How does an antibody hold a surface that carries both charges? This site on a DUF1987 family protein from a Sphingobacteriaceae bacterium combines a lysine- and arginine-bearing loop, a few hydrophobic side chains and an acidic tail. Covering charged groups strips away their water, a cost that new interactions must repay.

The target: MENIFIKGTKRTPEISLKLNGFMSINGISIPEDATEFYRATMEWLDKYEKLDPENINLRINFVYINTTSTSMMLRILKKVFAVCSNKDNLKIVWTYETDDSDMFEQGKVLEKLVGHSFEFEQVDSLEDED

The starting antibody: VH: QVQLQQWGAGLLKPSETLSLTCGVYGESKSAPDWSWVRQPPGKRLEWIGEILDADTTYYHPSLKSRVTISLDMSKNQFSLNLTSVTAADTAVYFCARISPRMRGALYPWGQGTLVTVSS VL: DIQMTQSPSFVSASVGDRVTITCRASQGVSNLVAWYQQKPGKAPKLVIYAAKRLLSGVPSRFSGSGSGTEFTLTISSLQPEDFATYYCQHTLVNPSFGQGTKLEIK

Computed backbone of the complex, before any changes:
Amino acid sequence: MENIFIKGTKRTPEISLKLNGFMSINGISIPEDATEFYRATMEWLDKYEKLDPENINLRINFVYINTTSTSMMLRILKKVFAVCSNKDNLKIVWTYETDDSDMFEQGKVLEKLVGHSFEFEQVDSLEDED
Amino acid sequence: QVQLQQWGAGLLKPSETLSLTCGVYGESKSAPDWSWVRQPPGKRLEWIGEILDADTTYYHPSLKSRVTISLDMSKNQFSLNLTSVTAADTAVYFCARISPRMRGALYPWGQGTLVTVSS
Amino acid sequence: DIQMTQSPSFVSASVGDRVTITCRASQGVSNLVAWYQQKPGKAPKLVIYAAKRLLSGVPSRFSGSGSGTEFTLTISSLQPEDFATYYCQHTLVNPSFGQGTKLEIK
């Protein structure tokens, strides 16, 4: 099995899944069929579980996410926690922009539903101003 | 830096098919997404449709039955076909690049092509 | 589906004036708004993306703000080259444009 990279569009996120455990999901998720869009990610994670990975670092940065994608993200996050047998080496980072309290709250809802701690990282848009 | 140049016939009779091509020049970091937009004389910009990830298309509901957007990867060109034109289709037509990094903003734009449908 | 409404439709202003243009979305669009400048006979030019991010090469007198349903474009000190028509656009789902704001010299 190999690393997978899915190119982002204005309607679907960029997804990078690496065998070394560095993973990222970034952008906008409003696919018409979220189950179909995320199918490759779920299948990759099913195969990756058989390798018994030591470390997973998953960074998630959504600009916007619709309800069906949120449901798929819950399934993906539960799978990621199941894949890594050593929870001490598992890190989920939920990023959000300073002015995006809705994205922060969505991350908190998902954290509660998954039943495992995330790290929350604020991206300060004031640092990007010139 | 990406540049867009467009061409195609600018004068049509009713019931003909509008056919425009947009050529893509310069380097691109990834397979980009493309859009067509039109502007009737003196009116607002109107999104026609887009092609994402080289093969997934979305069209304005009022045009969906008549419009086709296609991509030719080998020529770095994308095209607009609009069938059964009427005078209401008279507009300046623009191709544009959709930038996911700019969160769907259109940059750059082609130079525009005035298409006139005679009455 | 999502309507963008600009106000005002028309601004008459002098060089050096500060101008603010407002755009309202019929539904929440997060920060997925772009602003374009268009001069007669020309293609639109991107000025602002992601509601407030300035395109490289655009003068710093242009600024954008807003999130959700209400967005503004501000020009802090008008220059002669700023007289044009300005459009907002949401980029969520099927994008749509506001009706435009024509900025003319007084």
């Amino acid at each position: 099995m190999e690393n997978i990279f899915i190119k982002g569009t204005k309607r679907t996120p960029e997804i990078s899944l690496k065998l070394n455990g560095f993973m990222s999901i970034n952008g906008i998720s409003i696919p018409e069929d979220a189950t179909e869009f995320y199918r490759a990610t779920m299948e990759w994670l099913d195969k990756y579980e058989k390798l018994d990975p030591e470390n997973i670092n998953l960074r998630i940065n959504f600009v916007y996410i619709n309800t069906t994608s949120t449901s798929m993200m819950l399934r993906i996050l539960k799978k990621v926690f199941a894949v890594c047998s050593n929870k001490d080496n598992l890190k989920i980072v939920w990023t959000y922009e300073t002015d995006d309290s809705d994205m922060f709250e969505q991350g908190k809802v998902l954290e509660k539903l998954v039943g495992h701690s995330f790290e929350f990282e604020q991206v300060d848009s004031l640092e990007d101003e010139d | 830096q990406v540049q867009l140049q467009q061409w195609g016939a600018g004068l049509l009779k009713p019931s003909e098919t509008l056919s425009l091509t947009c050529g893509v020049y310069g380097e691109s970091k990834s397979a980009p997404d493309w859009s067509w937009v039109r502007q009737p004389p003196g009116k607002r910009l109107e999104w026609i449709g887009e092609i994402l990830d080289a093969d997934t298309t979305y069209y304005h509901p009022s045009l969906k039955s008549r419009v086709t957007i296609s991509l030719d990867m080998s020529k770095n060109q994308f095209s607009l076909n609009l069938t059964s034109v009427t005078a209401a289709d008279t507009a300046v037509y623009f191709c544009a690049r959709i930038s996911p990094r700019m969160r769907g903003a259109l940059y750059p734009w082609g130079q525009g092509t005035l298409v006139t449908v005679s009455s | 589906d999502i309507q963008m409404t600009q106000s005002p439709s028309f601004v008459s202003a002098s060089v050096g004036d500060r101008v603010t243009i407002t755009c309202r979305a019929s539904q929440g669009v997060s920060n997925l708004v772009a602003w374009y400048q268009q001069k007669p006979g020309k293609a639109p030019k991107l000025v602002i993306y992601a509601a407030k991010r300035l395109l490289s090469g655009v003068p710093s007198r242009f600024s954008g703000s807003g999130s959700g349903t209400e967005f503004t474009l501000t020009i802090s000190s008008l220059q002669p080259e700023d007289f044009a028509t300005y459009y907002c656009q949401h980029t969520l789902v099927n994008p749509s444009f506001g009706q435009g704001t024509k900025l003319e010299i007084k």

All structures and outcomes here are computed predictions, not measurements. H: and L: mark the antibody's heavy and light chains, each numbered sequentially, and unprefixed residues are the target's. Each trial edits the working design, the best so far, and is compared with it.

What do H:D33Y and H:L52F do? Predicted affinity falls sharply. H:D33 grazes T9 and K10, while H:L52 rests against T9, K10 and R11. Two aromatic rings may crowd this loop, but the variant has no reliable pose to confirm that.

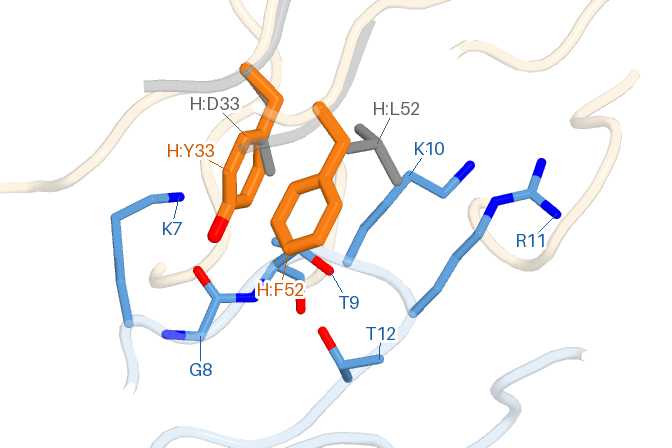
H:L52F and H:D33Y, laid onto the earlier design's pose near T9, K10 and R11, with old side chains gray, new ones orange and target residues blue. Dashes in these pictures mark polar contacts in a single prediction; the description keeps to bonds found in a majority of the models.

How do H:Y58A and L:L92V fare? They score far below the working design. H:Y58 lies against R11 and E32, and L:L92 against I30 and Y64. Shortening both plausibly sacrifices packing, though the new contacts are uncertain.

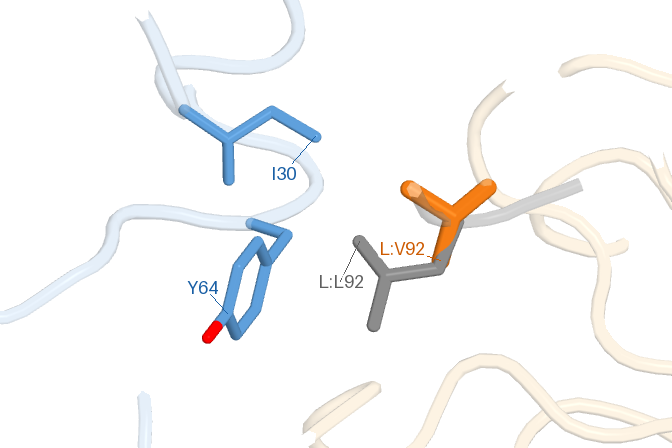
L:L92V with I30 and Y64.

What about L:K52W, L:R53Y and L:V93K? They are expected to hurt badly. The first two remove charges that pair with D99, E97 and D128. The third puts a lysine where the backbone hydrogen-bonds to K10 and R11, both already positive. Charge mismatch is a reasonable guess, since no dependable pose emerges.

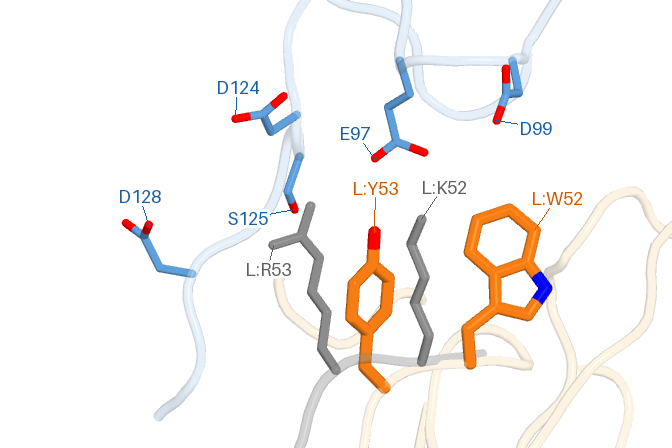
L:R53Y and L:K52W near E97, D99 and D128.

Where do H:R103F, L:L32F and L:V93A lead? Predicted affinity falls. H:R103 touches V63 and pairs with E97, which phenylalanine cannot do. L:L32 sits against Y64, and L:V93 binds through its backbone. With the variant's placement unresolved, no single edit can be blamed.

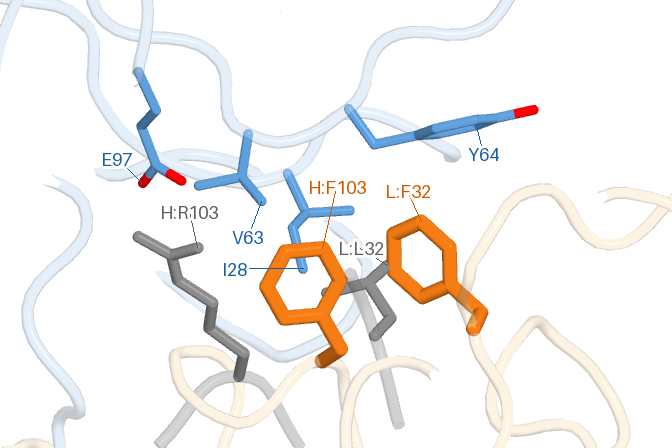
H:R103F and L:L32F near V63, Y64 and E97.

What comes of L:S30K and L:N31K? Predicted affinity rises, and both are carried forward. L:K30 keeps the serine's contact with Y64 and adds a salt bridge to D100. L:N31 has no steady partner, whereas L:K31 pairs with E97 as H:R103 and L:R53 let go of it. Long, positive side chains seem to suit this acidic edge.

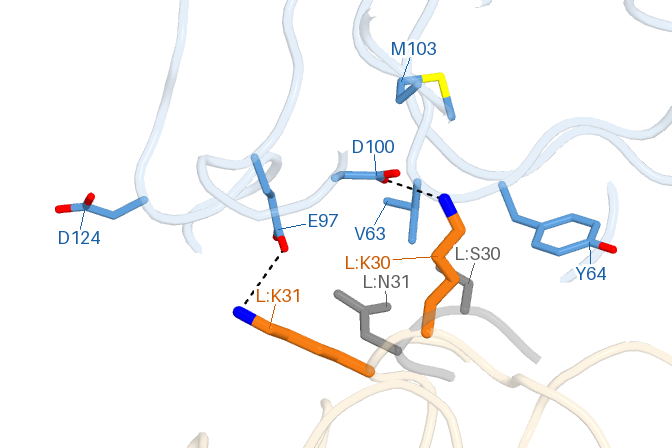
L:S30K and L:N31K near Y64, E97 and D100.

How does the design take H:R101K, H:G104N and L:V93G? It scores far above the working design and replaces it. H:K101 brushes D128, E129 and D130, where the arginine had no stable contact. H:N104 packs against K10, which the glycine only grazed. L:G93 gives up valine's contact with I30 but keeps the backbone hydrogen bonds to K10 and R11. Elsewhere, H:D53 pairs with K7. A closer fit around K10 may contribute, though these modest changes do not fully explain so large a gain.

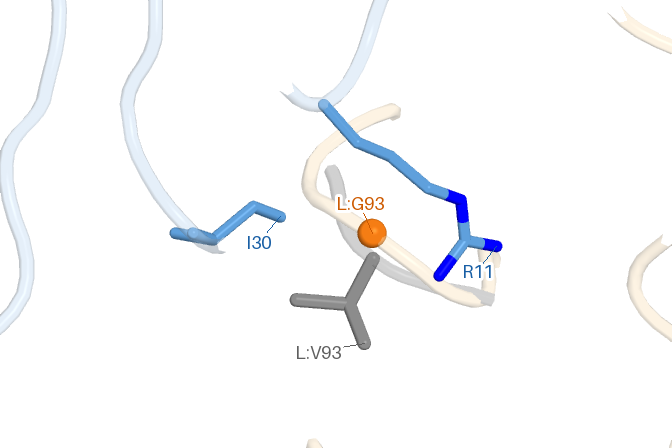
L:V93G with R11 and I30.

What is the effect of H:Y58W, H:I98Y and L:G28W? They are expected to hurt. H:W58 keeps R11 but loses E32. H:Y98 adds a hydrogen bond to the existing K10 contact, and L:W28, replacing a glycine that skims Y64, bonds to it through the backbone and touches D102. Meanwhile H:L52 loses R11 and L:L32 loses I28, so the larger rings may gain contacts at their neighbours' expense.

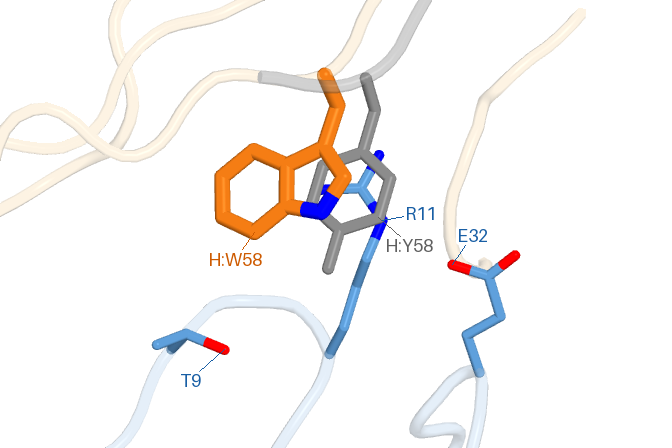
H:Y58W near T9, R11 and E32.

And H:D33N, H:Y58D and L:P95G? Predicted affinity drops steeply. H:D58 trades the ring's packing on R11 and E32 for a salt bridge to R11. Position H:33 has no steady contact either way, and L:G95 loses proline's faint touch on K10. The backbone bond from L:G93 to R11 and salt bridges to K7 and E127 also vanish. One new ion pair apparently cannot cover these losses.

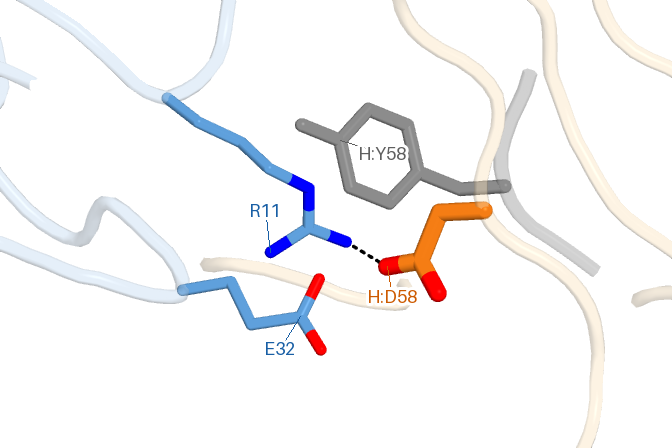
H:Y58D with R11 and E32.

What follows from H:Y58R, L:L32M and L:L92I? The variant scores far below the working design. H:R58 keeps both of tyrosine's partners and forms a salt bridge with E32, but brings positive charge close to R11. L:M32 keeps I28 and loses V63, while L:I92 keeps Y64 and loses I30. Repulsion and thinner hydrophobic packing could both be responsible.

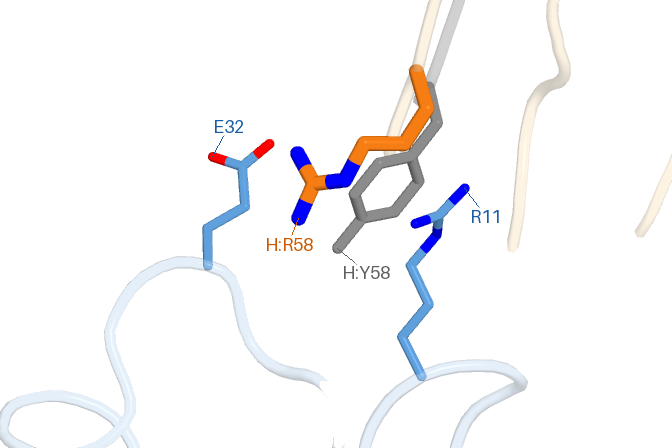
H:Y58R with R11 and E32.

How do L:K30Y and L:Y49K turn out? They are expected to hurt considerably. L:K30 lies along Y64 and pairs with D100, while the framework residue L:Y49 has no lasting target contact. Losing the salt bridge is a plausible cause, but the variant cannot be placed with confidence.

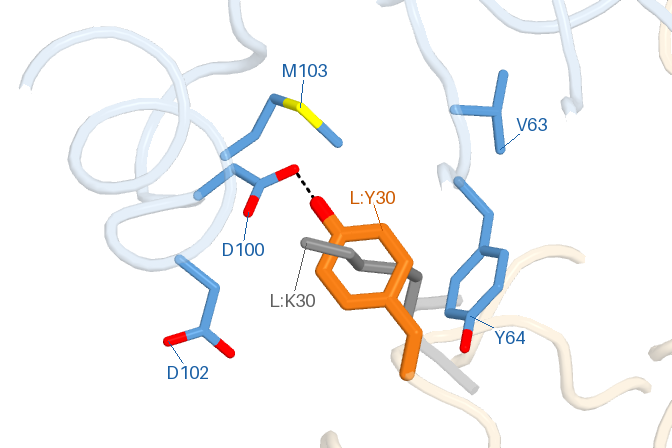
L:K30Y near Y64, D100 and D102.

What happens with H:P100V, H:R103Y, L:R53K and L:P95S? They are expected to help, and all four join the working design. H:V100 packs against T9, where proline had no steady contact. H:Y103 retains arginine's hydrogen bond to the L126 backbone, trades packing on E127 for V63, and hydrogen-bonds to E97. A ring with a hydroxyl seems suited to this partly greasy, partly polar spot. L:K53 pairs with D128 instead of E127, and L:S95 skims K10 as proline did. H:D33 also gains contacts with T9 and the K10 backbone, so the credit cannot be assigned to one edit.

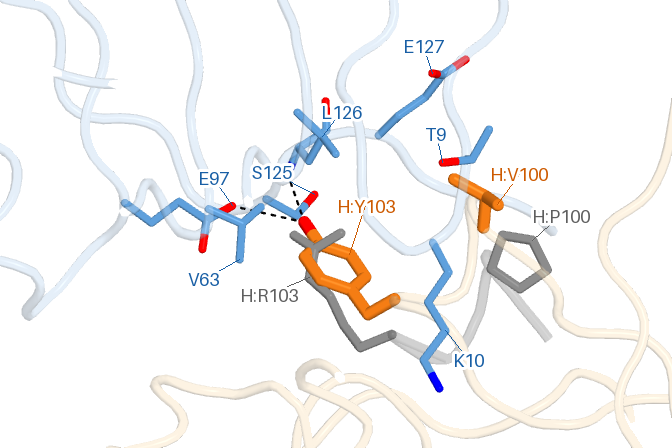
H:R103Y and H:P100V near T9, V63, E97 and L126.

What do H:A31D, H:Y58H, H:S99V and L:N94D bring? Predicted affinity stays about level, and they are not kept. H:D31 turns a faint touch on K7 into a backbone hydrogen bond, H:H58 lies against R11 as tyrosine does, and position H:99 still has no steady partner. L:D94 converts a hydrogen bond with R11 into a salt bridge, perhaps gaining little once water is displaced.

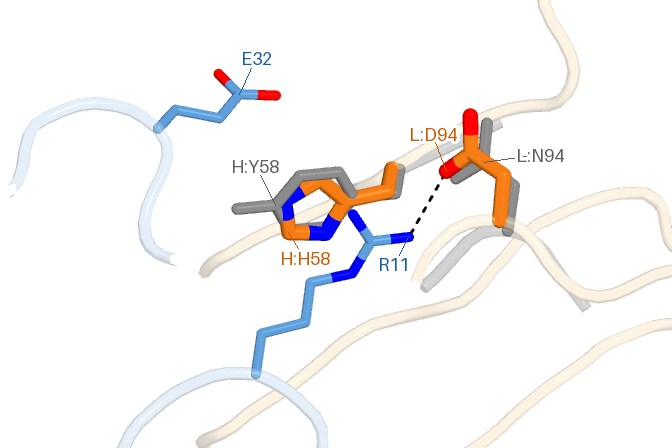
H:Y58H and L:N94D near R11 and E32.

How about H:L52M, H:S99I, L:Y49N and L:L92V? They score below the working design. H:M52 adds T9 to leucine's contacts with K10 and R11, L:V92 still meets Y64, and the other two positions remain without firm contacts. H:D53 loses T9, and H:K101 swaps E127 for D130. The contacts do not clearly explain the decline.

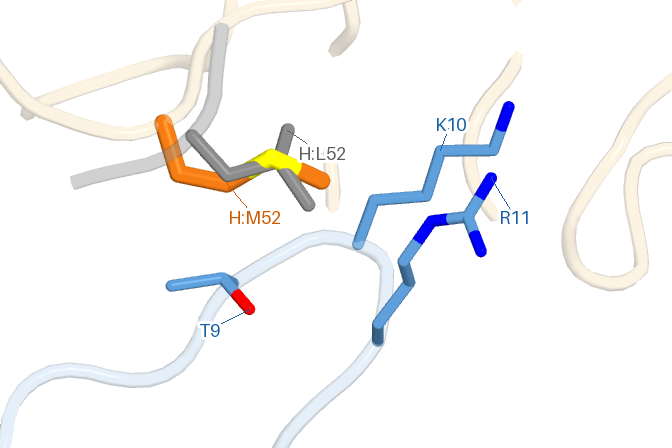
H:L52M with T9, K10 and R11.

What results from H:A31D, H:D53H and H:T56S? The predicted effect is negligible, and the working design stands. H:D31 only grazes K7, like alanine. H:H53 rests on T9 as aspartate does, and position H:56 makes no steady contact. H:K101 loses its salt bridge to E127 with little apparent cost.

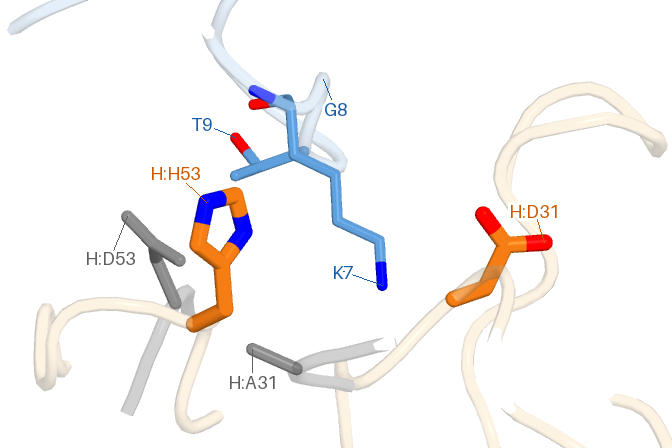
H:D53H and H:A31D near K7, G8 and T9.

The best design overall carries L:S30K, L:N31K, H:R101K, H:G104N, L:V93G, H:P100V, H:R103Y, L:R53K and L:P95S. It scores far above the start, with a confidently modelled interface.

Its sequence: VH: QVQLQQWGAGLLKPSETLSLTCGVYGESKSAPDWSWVRQPPGKRLEWIGEILDADTTYYHPSLKSRVTISLDMSKNQFSLNLTSVTAADTAVYFCARISVKMYNALYPWGQGTLVTVSS VL: DIQMTQSPSFVSASVGDRVTITCRASQGVKKLVAWYQQKPGKAPKLVIYAAKKLLSGVPSRFSGSGSGTEFTLTISSLQPEDFATYYCQHTLGNSSFGQGTKLEIK

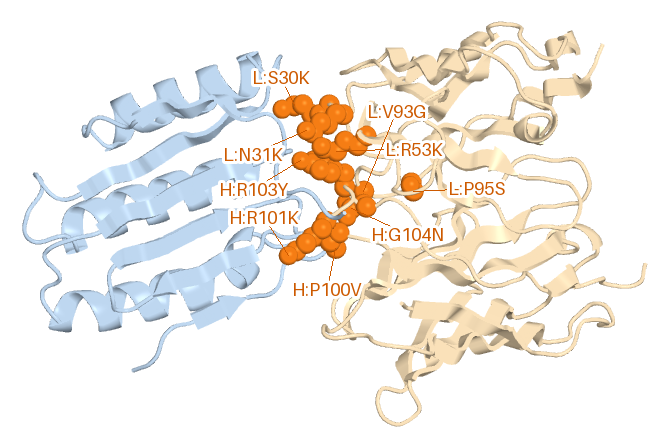
The final complex, with the target pale blue, the antibody pale orange and side chains that differ from the start as orange spheres.

What does this target want from a binder? Although edits were only tested in groups, the predictions favor enclosing T9, K10 and R11 with acidic H:E50, hydrogen bonds from H:D33, H:N104, L:N94 and the L:G93 backbone, and aliphatic packing from H:L52, H:I98 and H:V100. Beside R11, H:58 appears to suit a modest ring, tyrosine or histidine. Across the acidic region, they favor lysines at L:30, L:31, L:53 and H:101. Leucines at L:32 and L:92 cover I28, V63 and Y64, while H:Y103 links V63, L126 and E97.

The predictions argue against crowding the basic loop with larger rings, placing positive charge beside R11, removing light-chain charges that face the acids, and replacing those two leucines. An added salt bridge seems a poor trade when existing packing is lost.